Researcher: What surface does this antibody Fv cover on its target, the ABC transporter Uup C-terminal domain-containing protein?

Target: MNKDRRKMIQDIRDQLIDLQTEIEDIKDEEQEAYDNLPESLQDGEKGEKMTDAVDNLDSAYSSLEDAIGYLDEAIQ

Starting design: VH: QVQLQESGPGLVAPSQSLSITCTVSGFSLTDYAVNWVRQPPGKGLEWLGMILKLGATKYNSALKSRLSISKDNSKSQVFLKMNSLHTDDTARYYCARIQHSSLDYWGQGTTVTVSS VL: DIVLTQSPASLSASVGETVTITCRASGNIGIYLAWYQQKQGKSPQLLVYYADNLEDGVPSRFSGSGSGTQYSLKINSLQPDDFGSYYCQHRYKYVTFGGGTKLEIK

Computed backbone of the complex, before any changes:
């Protein structure tokens, strides 16, 4: 790995950390919106879609954590 | 000509709230995250938190319950609020831009004294 | 969760000397370490990012090195303008600073 490619990967990794944090914030906002729903809506189609979105955002967060780790290994 | 400038109250009584405004120029808050850092007299640097391009925030875990960071992109302003002040919160407060996981531009800082 | 320990806490040196300041991380932080200079009464200024990249406008007599848990800032041929405090810093999702090193003129 030469110096220029290493720096490019470091900059990409830095951006991924920021985007991962933004995704986490969106997940937390969706969770809060779900928590503030009336129980009848929580148990219905809207509530189910919201919990599915939270789960998928959490999975996206985890996949980005893995990607960040692989980038760090690549520039060792 | 990237510049950041803090504006704060100077003197604040204990138990009150602190509000500081960081006004930026030479870059857009939609392009860069901004961090808050403080320095008590004669002591080192302590990170308080940051606000990212899309508005996500992260806070120093020891202070999280008392801190709130927000921004207004159209006014190029970032805001720090800290509740329930103690005399230990006396410090110089800085805002700083982050790039390459590093704080590349800093404001002059504003001194806040918490005293009765 | 990452703690940065700087050493020494203070040192005295003469103009023209070469000094090395160290920073130790409590866990592996790779190359994600920065160095700052703070002169008395002034804001910190970035010297080095990503462990060994010199910020634009910083004199080449400054250099950073290290990876993993051990990092150094080296200042060759000290100038009068180099005296002040130096901080290391790490960023992942959170930011943390070392305790600082005060460099004084002998």
């Amino acid at each position: 790995m030469n110096k220029d490619r290493r720096k490019m990967i470091q900059d990409i990794r830095d951006q991924l950390i920021d985007l991962q944090t933004e995704i986490e914030d969106i997940k937390d906002e969706e969770q809060e919106a779900y928590d503030n729903l009336p129980e009848s809506l929580q148990d219905g189609e809207k509530g189910e879609k919201m919990t599915d979105a939270v789960d998928n955002l959490d999975s996206a967060y985890s996949s980005l954590e893995d990607a960040i780790g692989y980038l760090d290994e690549a520039i060792q | 000509q990237v510049q950041l400038q803090e504006s704060g109250p100077g003197l604040v009584a204990p138990s009150q709230s602190l509000s500081i405004t960081c006004t930026v120029s030479g870059f857009s808050l939609t392009d860069y995250a901004v961090n808050w850092v403080r320095q008590p007299p004669g002591k080192g640097l302590e990170w308080l938190g940051m606000i990212l391009k899309l508005g996500a925030t992260k806070y120093n875990s020891a202070l999280k319950s008392r801190l709130s960071i927000s921004k207004d992109n159209s006014k190029s302003q970032v805001f720090l609020k800290m509740n329930s002040l103690h005399t230990d919160d006396t410090a110089r407060y800085y805002c700083a831009r982050i790039q390459h996981s590093s704080l590349d531009y800093w404001g002059q800082g504003t001194t806040v004294t918490v005293s009765s | 969760d990452i703690v940065l320990t700087q050493s020494p806490a203070s040192l005295s040196a003469s103009v023209g000397e070469t000094v090395t300041i160290t920073c130790r991380a409590s866990g592996n932080i790779g190359i994600y370490l920065a160095w700052y200079q703070q002169k008395q009464g002034k804001s910190p200024q970035l010297l080095v990012y990503y462990a060994d990249n010199l910020e634009d406008g910083v004199p080449s007599r400054f250099s950073g090195s290290g990876s993993g848990t051990q990092y150094s800032l080296k200042i060759n041929s000290l100038q009068p303008d180099d005296f002040g405090s130096y901080y290391c810093q790490h960023r992942y999702k959170y930011v943390t600073f070392g305790g600082g090193t005060k460099l004084e003129i002998k």

Modeller: A mostly helical face, running from Lys7 past Arg13 and Ile17 to an acidic patch of Asp18, Glu22, Glu24 and Asp25, with Tyr61, Glu65, Ile68 and Asp72 alongside. Numbering is sequential along each chain, rather than by an antibody scheme, and residues without a heavy-chain or light-chain label are the target's. Every structure and outcome here is computed, not measured in an experiment.

Researcher: Does a mutant with heavy-chain leucine 54 to alanine, light-chain tyrosine 49 to phenylalanine and light-chain tyrosine 92 to leucine bind more tightly or more loosely than the start?

Modeller: Far more loosely, by prediction. The original residues touch Glu22, hydrogen-bond to Lys7, and lie against Arg13, Ile17 and Ile68 while bonding to Glu65, respectively. The mutant cannot be placed reliably, so its contacts are unknown.

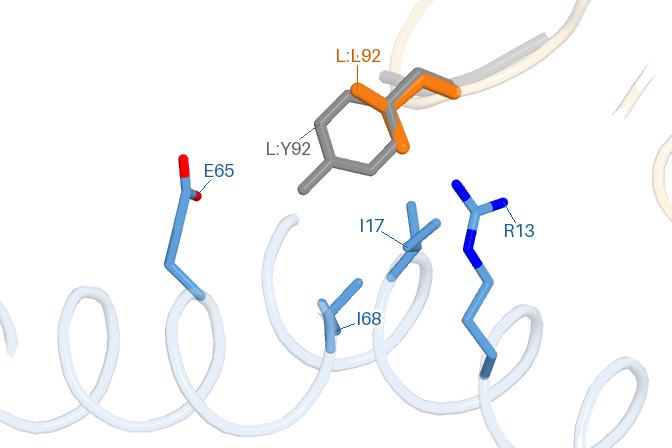
Light-chain tyrosine 92 to leucine, with the old side chain gray, the new one orange, and target Arg13, Ile17, Glu65 and Ile68 blue. These views use one predicted model apiece and draw its polar contacts as dashes; the text follows the consensus of the predictions, so the two can differ.

Researcher: True or false: heavy-chain glycine 55 to glutamine with heavy-chain serine 101 to threonine would outperform the start.

Modeller: False, they are predicted to tie, so the start stays. The glutamine only grazes Glu22. The threonine gives up serine's hydrogen bonds to Asp14, which suggests these are dispensable here.

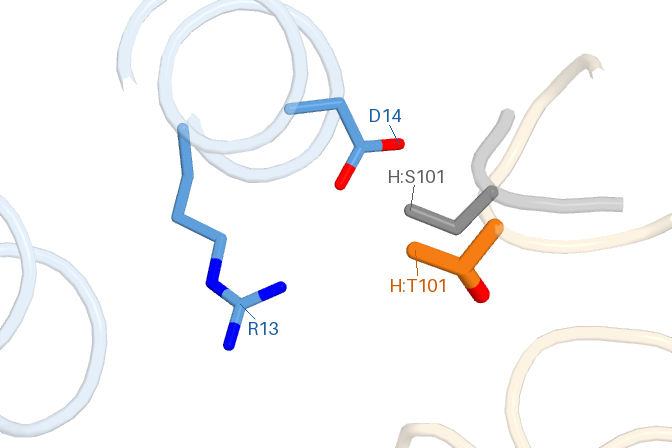
Heavy-chain serine 101 to threonine, beside target Arg13 and Asp14.

Researcher: Claim: heavy-chain glycine 55 to proline with light-chain tyrosine 32 to arginine leaves binding about equal.

Modeller: False; predicted binding is worse. The tyrosine hydrogen-bonds to Arg13 and Asp72. Arginine instead forms a salt bridge with Asp14 but brings positive charge near Arg13, which may outweigh that gain. The proline hardly meets the target, though it could constrain its loop.

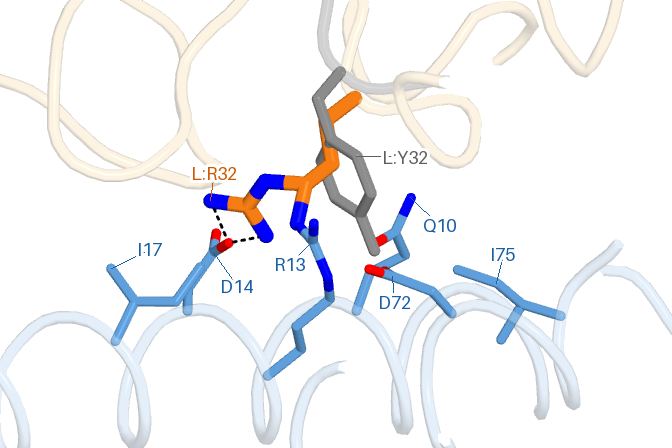
Light-chain tyrosine 32 to arginine, among target Gln10, Arg13, Asp14 and Asp72.

Researcher: Is light-chain tyrosine 92 to asparagine with light-chain lysine 93 to tyrosine going to bind worse?

Modeller: No, about equally in the prediction, and neither is kept. Asparagine loses the ring's packing, and both links to Glu65 go. The new tyrosine rests on Ile17 and Gln20 and keeps a hydrogen bond to Gln20, perhaps compensating.

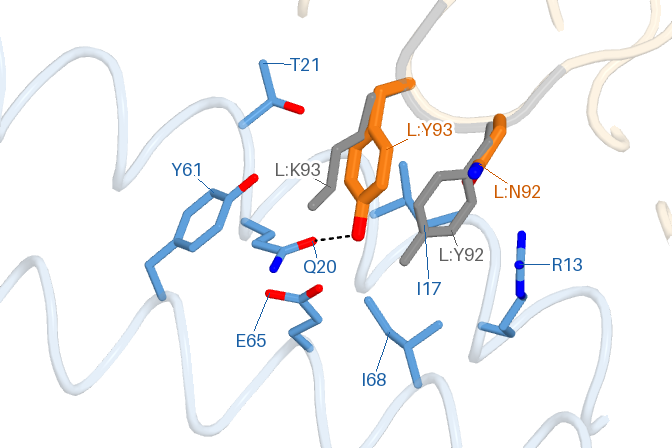
Light-chain tyrosine 92 to asparagine and lysine 93 to tyrosine, near target Ile17, Gln20 and Glu65.

Researcher: Tighter or looser with heavy-chain leucine 52 to isoleucine, light-chain tyrosine 49 to asparagine and light-chain tyrosine 92 to aspartate?

Modeller: Much looser, as modelled, with no dependable structure. The leucine normally sits against Asp18, Thr21 and Glu22, while the tyrosines bond to Lys7 and Glu65. Aspartate might repel Glu65, but the three effects cannot be separated.

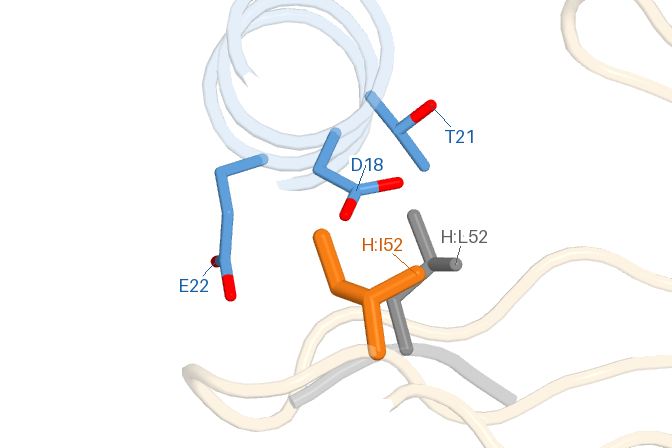
Heavy-chain leucine 52 to isoleucine, beside target Asp18, Thr21 and Glu22.

Researcher: True or false: changing heavy-chain leucine 52 to serine, lysine 53 to asparagine and leucine 54 to tyrosine would beat the start.

Modeller: False, it is expected to fall far short. All three original CDR-H2 residues hold Glu22, through packing or backbone hydrogen bonds. Replacing them may disturb the loop's fit, though the new arrangement is too uncertain to read.

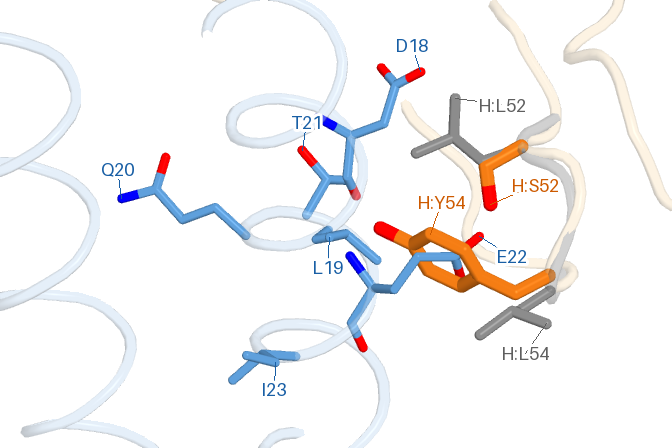
Heavy-chain leucine 52 to serine and leucine 54 to tyrosine, laid onto the earlier design's pose near target Asp18, Thr21 and Glu22.

Researcher: Claim: heavy-chain alanine 56 to tyrosine, light-chain tyrosine 32 to phenylalanine and light-chain tyrosine 49 to tryptophan together make little difference.

Modeller: False; computed binding is far worse, and no clear placement emerges. The alanine fits against Thr21, Glu22 and Asp25, where a ring may be too bulky. The light-chain mutations remove hydroxyls from residues that hydrogen-bond to Arg13, Asp72 and Lys7.

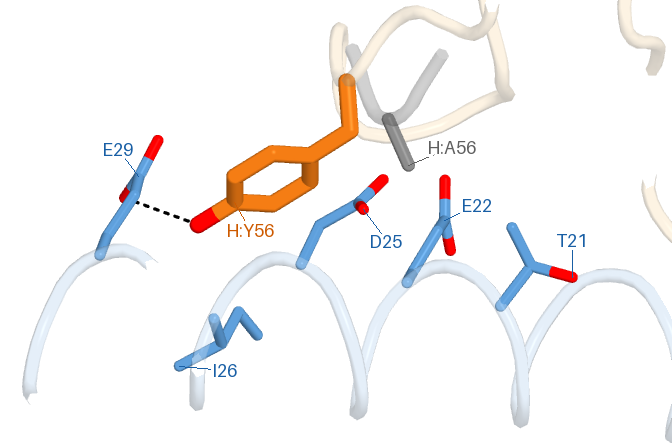
Heavy-chain alanine 56 to tyrosine, near target Thr21, Glu22 and Asp25.

Researcher: Is a mutant with heavy-chain lysine 58 to arginine, histidine 100 to arginine and serine 101 to glutamate going to bind worse?

Modeller: No, it is predicted to bind better, and becomes the best design so far. The lysine pairs with Glu24, whereas heavy-chain Arg58, with its broader charged group, reaches Asp25 too. The backbone of heavy-chain Thr57 also bonds to Asp25. Heavy-chain Glu101 trades hydrogen bonds to Asp14 for a salt bridge with Arg13, while sitting near Asp14's like charge, and heavy-chain Arg100 only brushes the target. All three carry forward, their separate contributions unknown.

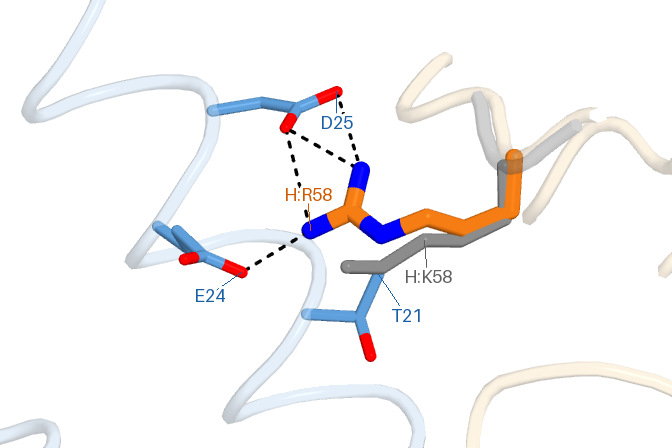
Heavy-chain lysine 58 to arginine, beside target Thr21, Glu24 and Asp25.

Researcher: Does adding heavy-chain glycine 55 to leucine and light-chain tyrosine 50 to histidine tighten or loosen binding?

Modeller: Neither; predicted binding is similar, and they are not kept. The leucine adds a backbone bond to Glu22 and contact with Asp25 and Glu29. The histidine stays against Gln10 but loses tyrosine's bond to Asp14, so gains and losses may cancel.

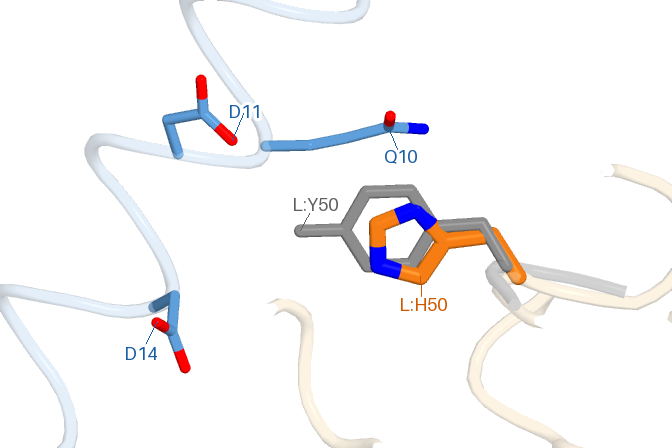
Light-chain tyrosine 50 to histidine, near target Gln10, Asp11 and Asp14.

Researcher: True or false: heavy-chain arginine 58 to phenylalanine with light-chain tyrosine 32 to phenylalanine would outperform the best design so far.

Modeller: False, it underperforms badly in the prediction. There is no trustworthy structure, but phenylalanine can supply neither arginine's salt bridges to Glu24 and Asp25 nor a hydroxyl for Asp72.

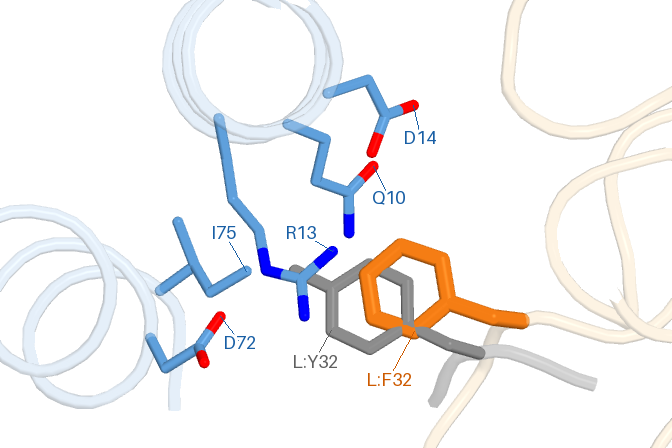
Light-chain tyrosine 32 to phenylalanine, near target Arg13 and Asp72.

Researcher: Claim: binding stays level with heavy-chain leucine 54 to phenylalanine, heavy-chain arginine 58 to histidine and light-chain asparagine 53 to glutamine.

Modeller: False; modelled binding is far weaker, with the placement unresolved. The asparagine scarcely reaches Lys7, so likelier causes are altered packing on Glu22 and a shorter, mostly neutral histidine facing Glu24 and Asp25.

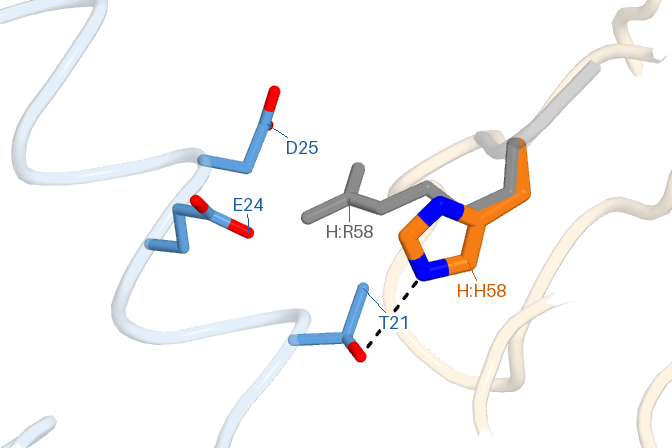
Heavy-chain arginine 58 to histidine, beside target Thr21, Glu24 and Asp25.

Researcher: Will heavy-chain lysine 53 to histidine, heavy-chain glutamate 101 to tyrosine and light-chain tyrosine 92 to arginine make binding worse?

Modeller: Yes, far worse by prediction. The old residues bond to Glu22, Arg13 and Glu65, respectively. Removing Arg13's acidic partner while putting another arginine nearby could cause repulsion, but no reliable structure confirms it.

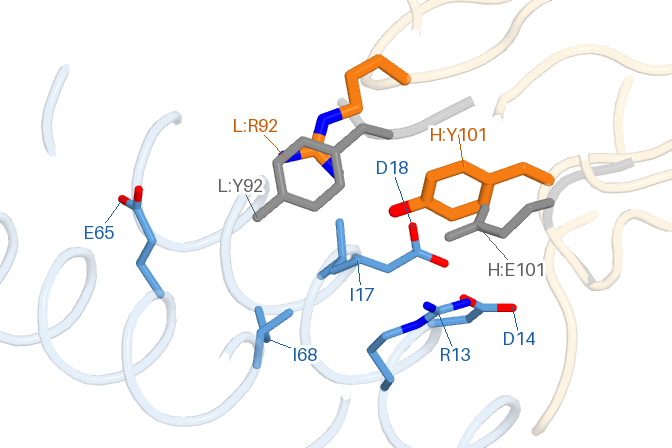
Heavy-chain glutamate 101 to tyrosine and light-chain tyrosine 92 to arginine, among target Arg13, Asp14, Ile17 and Glu65.

Researcher: Is binding tighter or looser with heavy-chain leucine 52 to isoleucine and leucine 54 to isoleucine?

Modeller: Far looser, as computed, and the mutant finds no settled position. Both leucines press on Glu22. Isoleucine is similarly hydrophobic but branches closer to the backbone, so shape seems to matter at one or both sites.

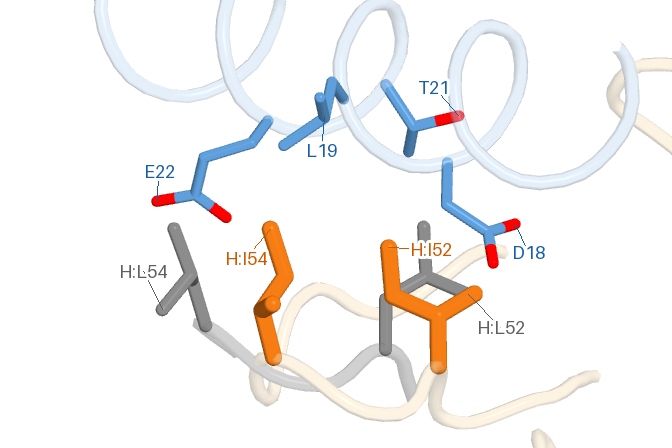
Heavy-chain leucine 52 to isoleucine and leucine 54 to isoleucine, near target Asp18, Thr21 and Glu22.

Researcher: True or false: heavy-chain leucine 54 to glutamate with light-chain lysine 93 to leucine would beat the best design so far.

Modeller: False, it is expected to do far worse. Its contacts are uncertain, but glutamate would put negative charge where leucine meets Glu22. The new light-chain leucine cannot reproduce lysine's hydrogen bonds to Gln20 and Tyr61 or its salt bridge with Glu65.

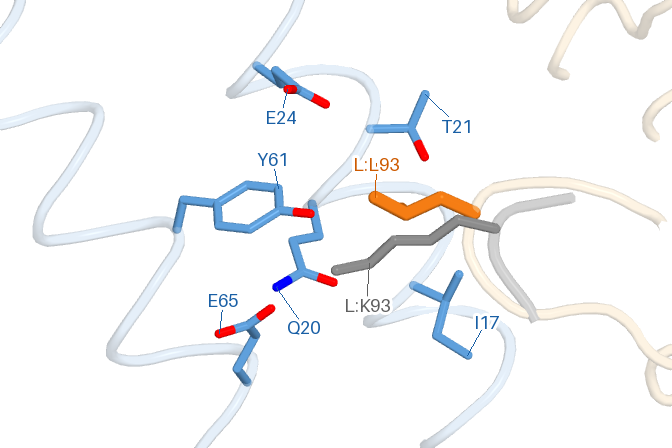
Light-chain lysine 93 to leucine, near target Gln20, Tyr61 and Glu65.

Researcher: Claim: heavy-chain leucine 54 to threonine with light-chain tyrosine 50 to threonine binds about as well as the best design so far.

Modeller: False; predicted binding is much worse, with no convincing complex. The leucine covers Glu22, and the tyrosine lies on Gln10 and bonds to Asp14. Threonine may be too short for either job.

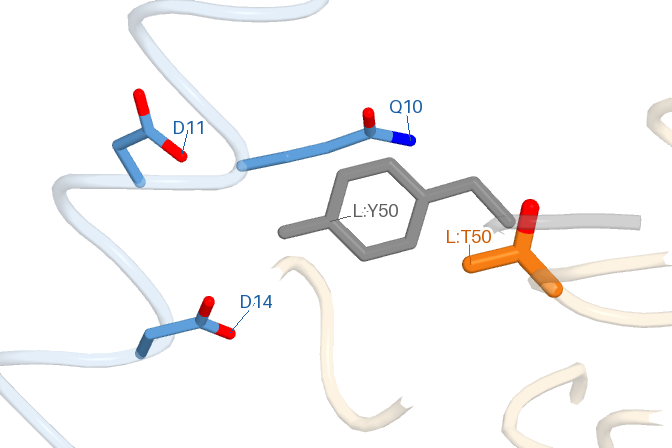
Light-chain tyrosine 50 to threonine, beside target Gln10, Asp11 and Asp14.

Researcher: Is heavy-chain glutamate 101 to serine with light-chain isoleucine 31 to arginine going to bind worse?

Modeller: No, better in the prediction, and both carry forward. The restored serine gives up the Arg13 salt bridge but replaces a like-charge encounter at Asp14 with hydrogen bonds. Light-chain Arg31 loses isoleucine's contact with Gln10 and sits near positive Arg6, which offers no obvious benefit. Elsewhere, heavy-chain Arg100 gains a salt bridge with Asp11, while light-chain Tyr32 and Tyr50 each exchange a hydrogen bond for packing. Better charge matching around Asp11 and Asp14 may explain the gain, but neither mutation is tested alone.

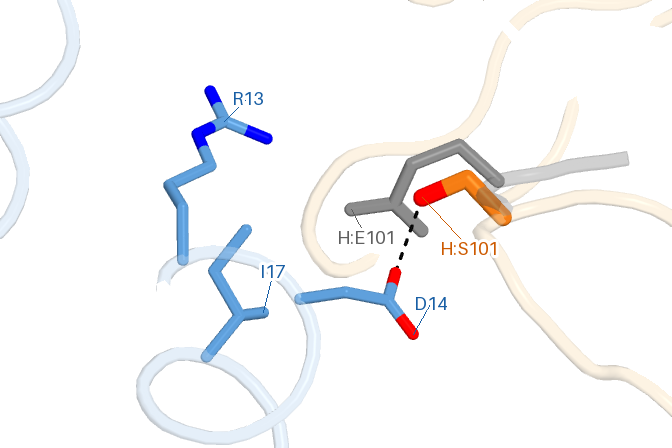
Heavy-chain glutamate 101 to serine, near target Arg13, Asp14 and Ile17.

Researcher: Against that new best, is heavy-chain leucine 52 to isoleucine with light-chain asparagine 53 to serine tighter or looser?

Modeller: Far looser, by prediction. Yet isoleucine still meets Asp18, Thr21 and Glu22, and serine skims Lys3 and Lys7 as asparagine does. Only a backbone bond from light-chain Asp52 to Lys3 disappears, so the contacts do not readily explain so large a drop.

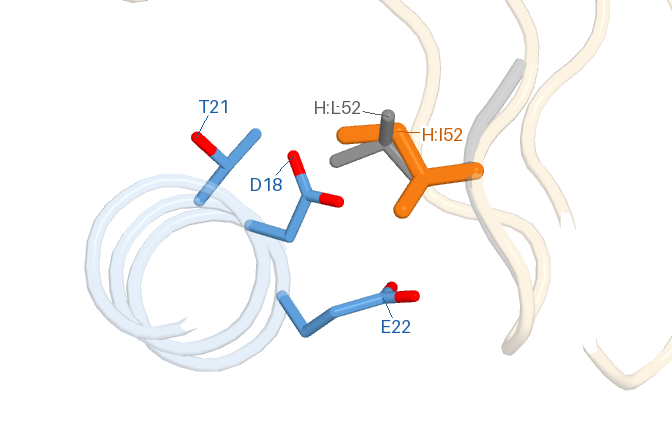
Heavy-chain leucine 52 to isoleucine, with target Asp18, Thr21 and Glu22.

Researcher: True or false: heavy-chain arginine 58 to asparagine, light-chain tyrosine 32 to glutamine and light-chain tyrosine 49 to leucine would improve binding.

Modeller: False, modelled binding is far poorer. Asparagine loses the salt bridges to Glu24 and Asp25, glutamine keeps contact with Arg13 but not Gln10, and leucine drops the hydrogen bond to Lys7. The shorter side chains appear to loosen both ends of the interface.

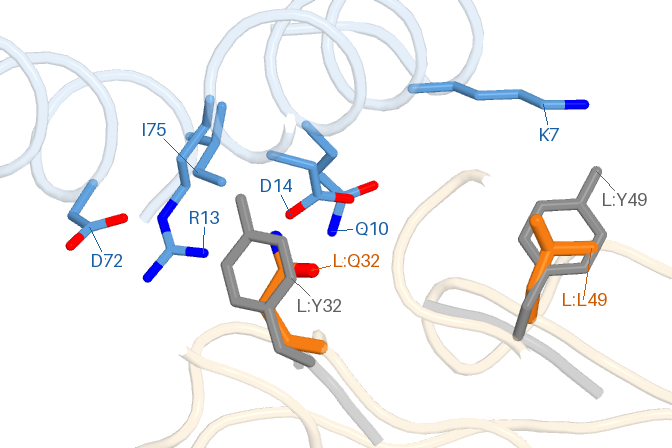
Light-chain tyrosine 32 to glutamine and tyrosine 49 to leucine, near target Lys7, Gln10 and Arg13.

Researcher: Which design comes out best overall?

Modeller: The one with heavy-chain lysine 58 to arginine, heavy-chain histidine 100 to arginine and light-chain isoleucine 31 to arginine, with heavy-chain Ser101 restored. It is predicted to bind far better than the start, and its interface is modelled with confidence.

Final design: VH: QVQLQESGPGLVAPSQSLSITCTVSGFSLTDYAVNWVRQPPGKGLEWLGMILKLGATRYNSALKSRLSISKDNSKSQVFLKMNSLHTDDTARYYCARIQRSSLDYWGQGTTVTVSS VL: DIVLTQSPASLSASVGETVTITCRASGNIGRYLAWYQQKQGKSPQLLVYYADNLEDGVPSRFSGSGSGTQYSLKINSLQPDDFGSYYCQHRYKYVTFGGGTKLEIK

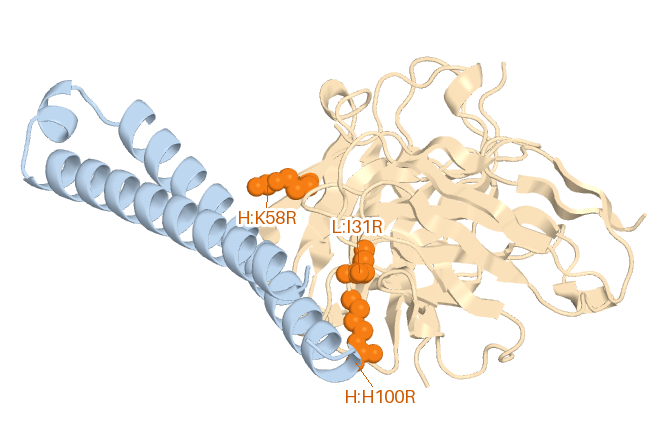
The whole final complex, with the target pale blue, the binder pale orange and side chains that differ from the start as orange spheres.

Researcher: What does this target want from a binder?

Modeller: The predictions favor positive side chains facing its acids: heavy-chain Arg58 at Glu24 and Asp25, heavy-chain Arg100 at Asp11, light-chain Arg91 at Asp14 and Asp18, and light-chain Lys93 at Glu65. Small, neutral heavy-chain Ser101 appears to suit Asp14.

They also favor a snug CDR-H2, with heavy-chain Leu52, Leu54 and small Ala56 around Glu22 and the loop's backbone bonding to it. Light-chain Tyr32, Tyr49 and Tyr50 offer rings and hydroxyls to the stretch from Lys7 to Arg13. Light-chain Tyr92 covers Arg13 and Ile17, though its loss is tolerated in the mutant with tyrosine next door. Heavy-chain position 55 can accommodate glutamine or leucine, and light-chain position 50 histidine.

The predictions argue against replacing either heavy-chain leucine, even with isoleucine, removing the charge at heavy-chain position 58, or giving up light-chain Tyr32 or Tyr49. Every mutant that does so fares worse, although each carries several mutations, so these cautions are inferred from recurring patterns.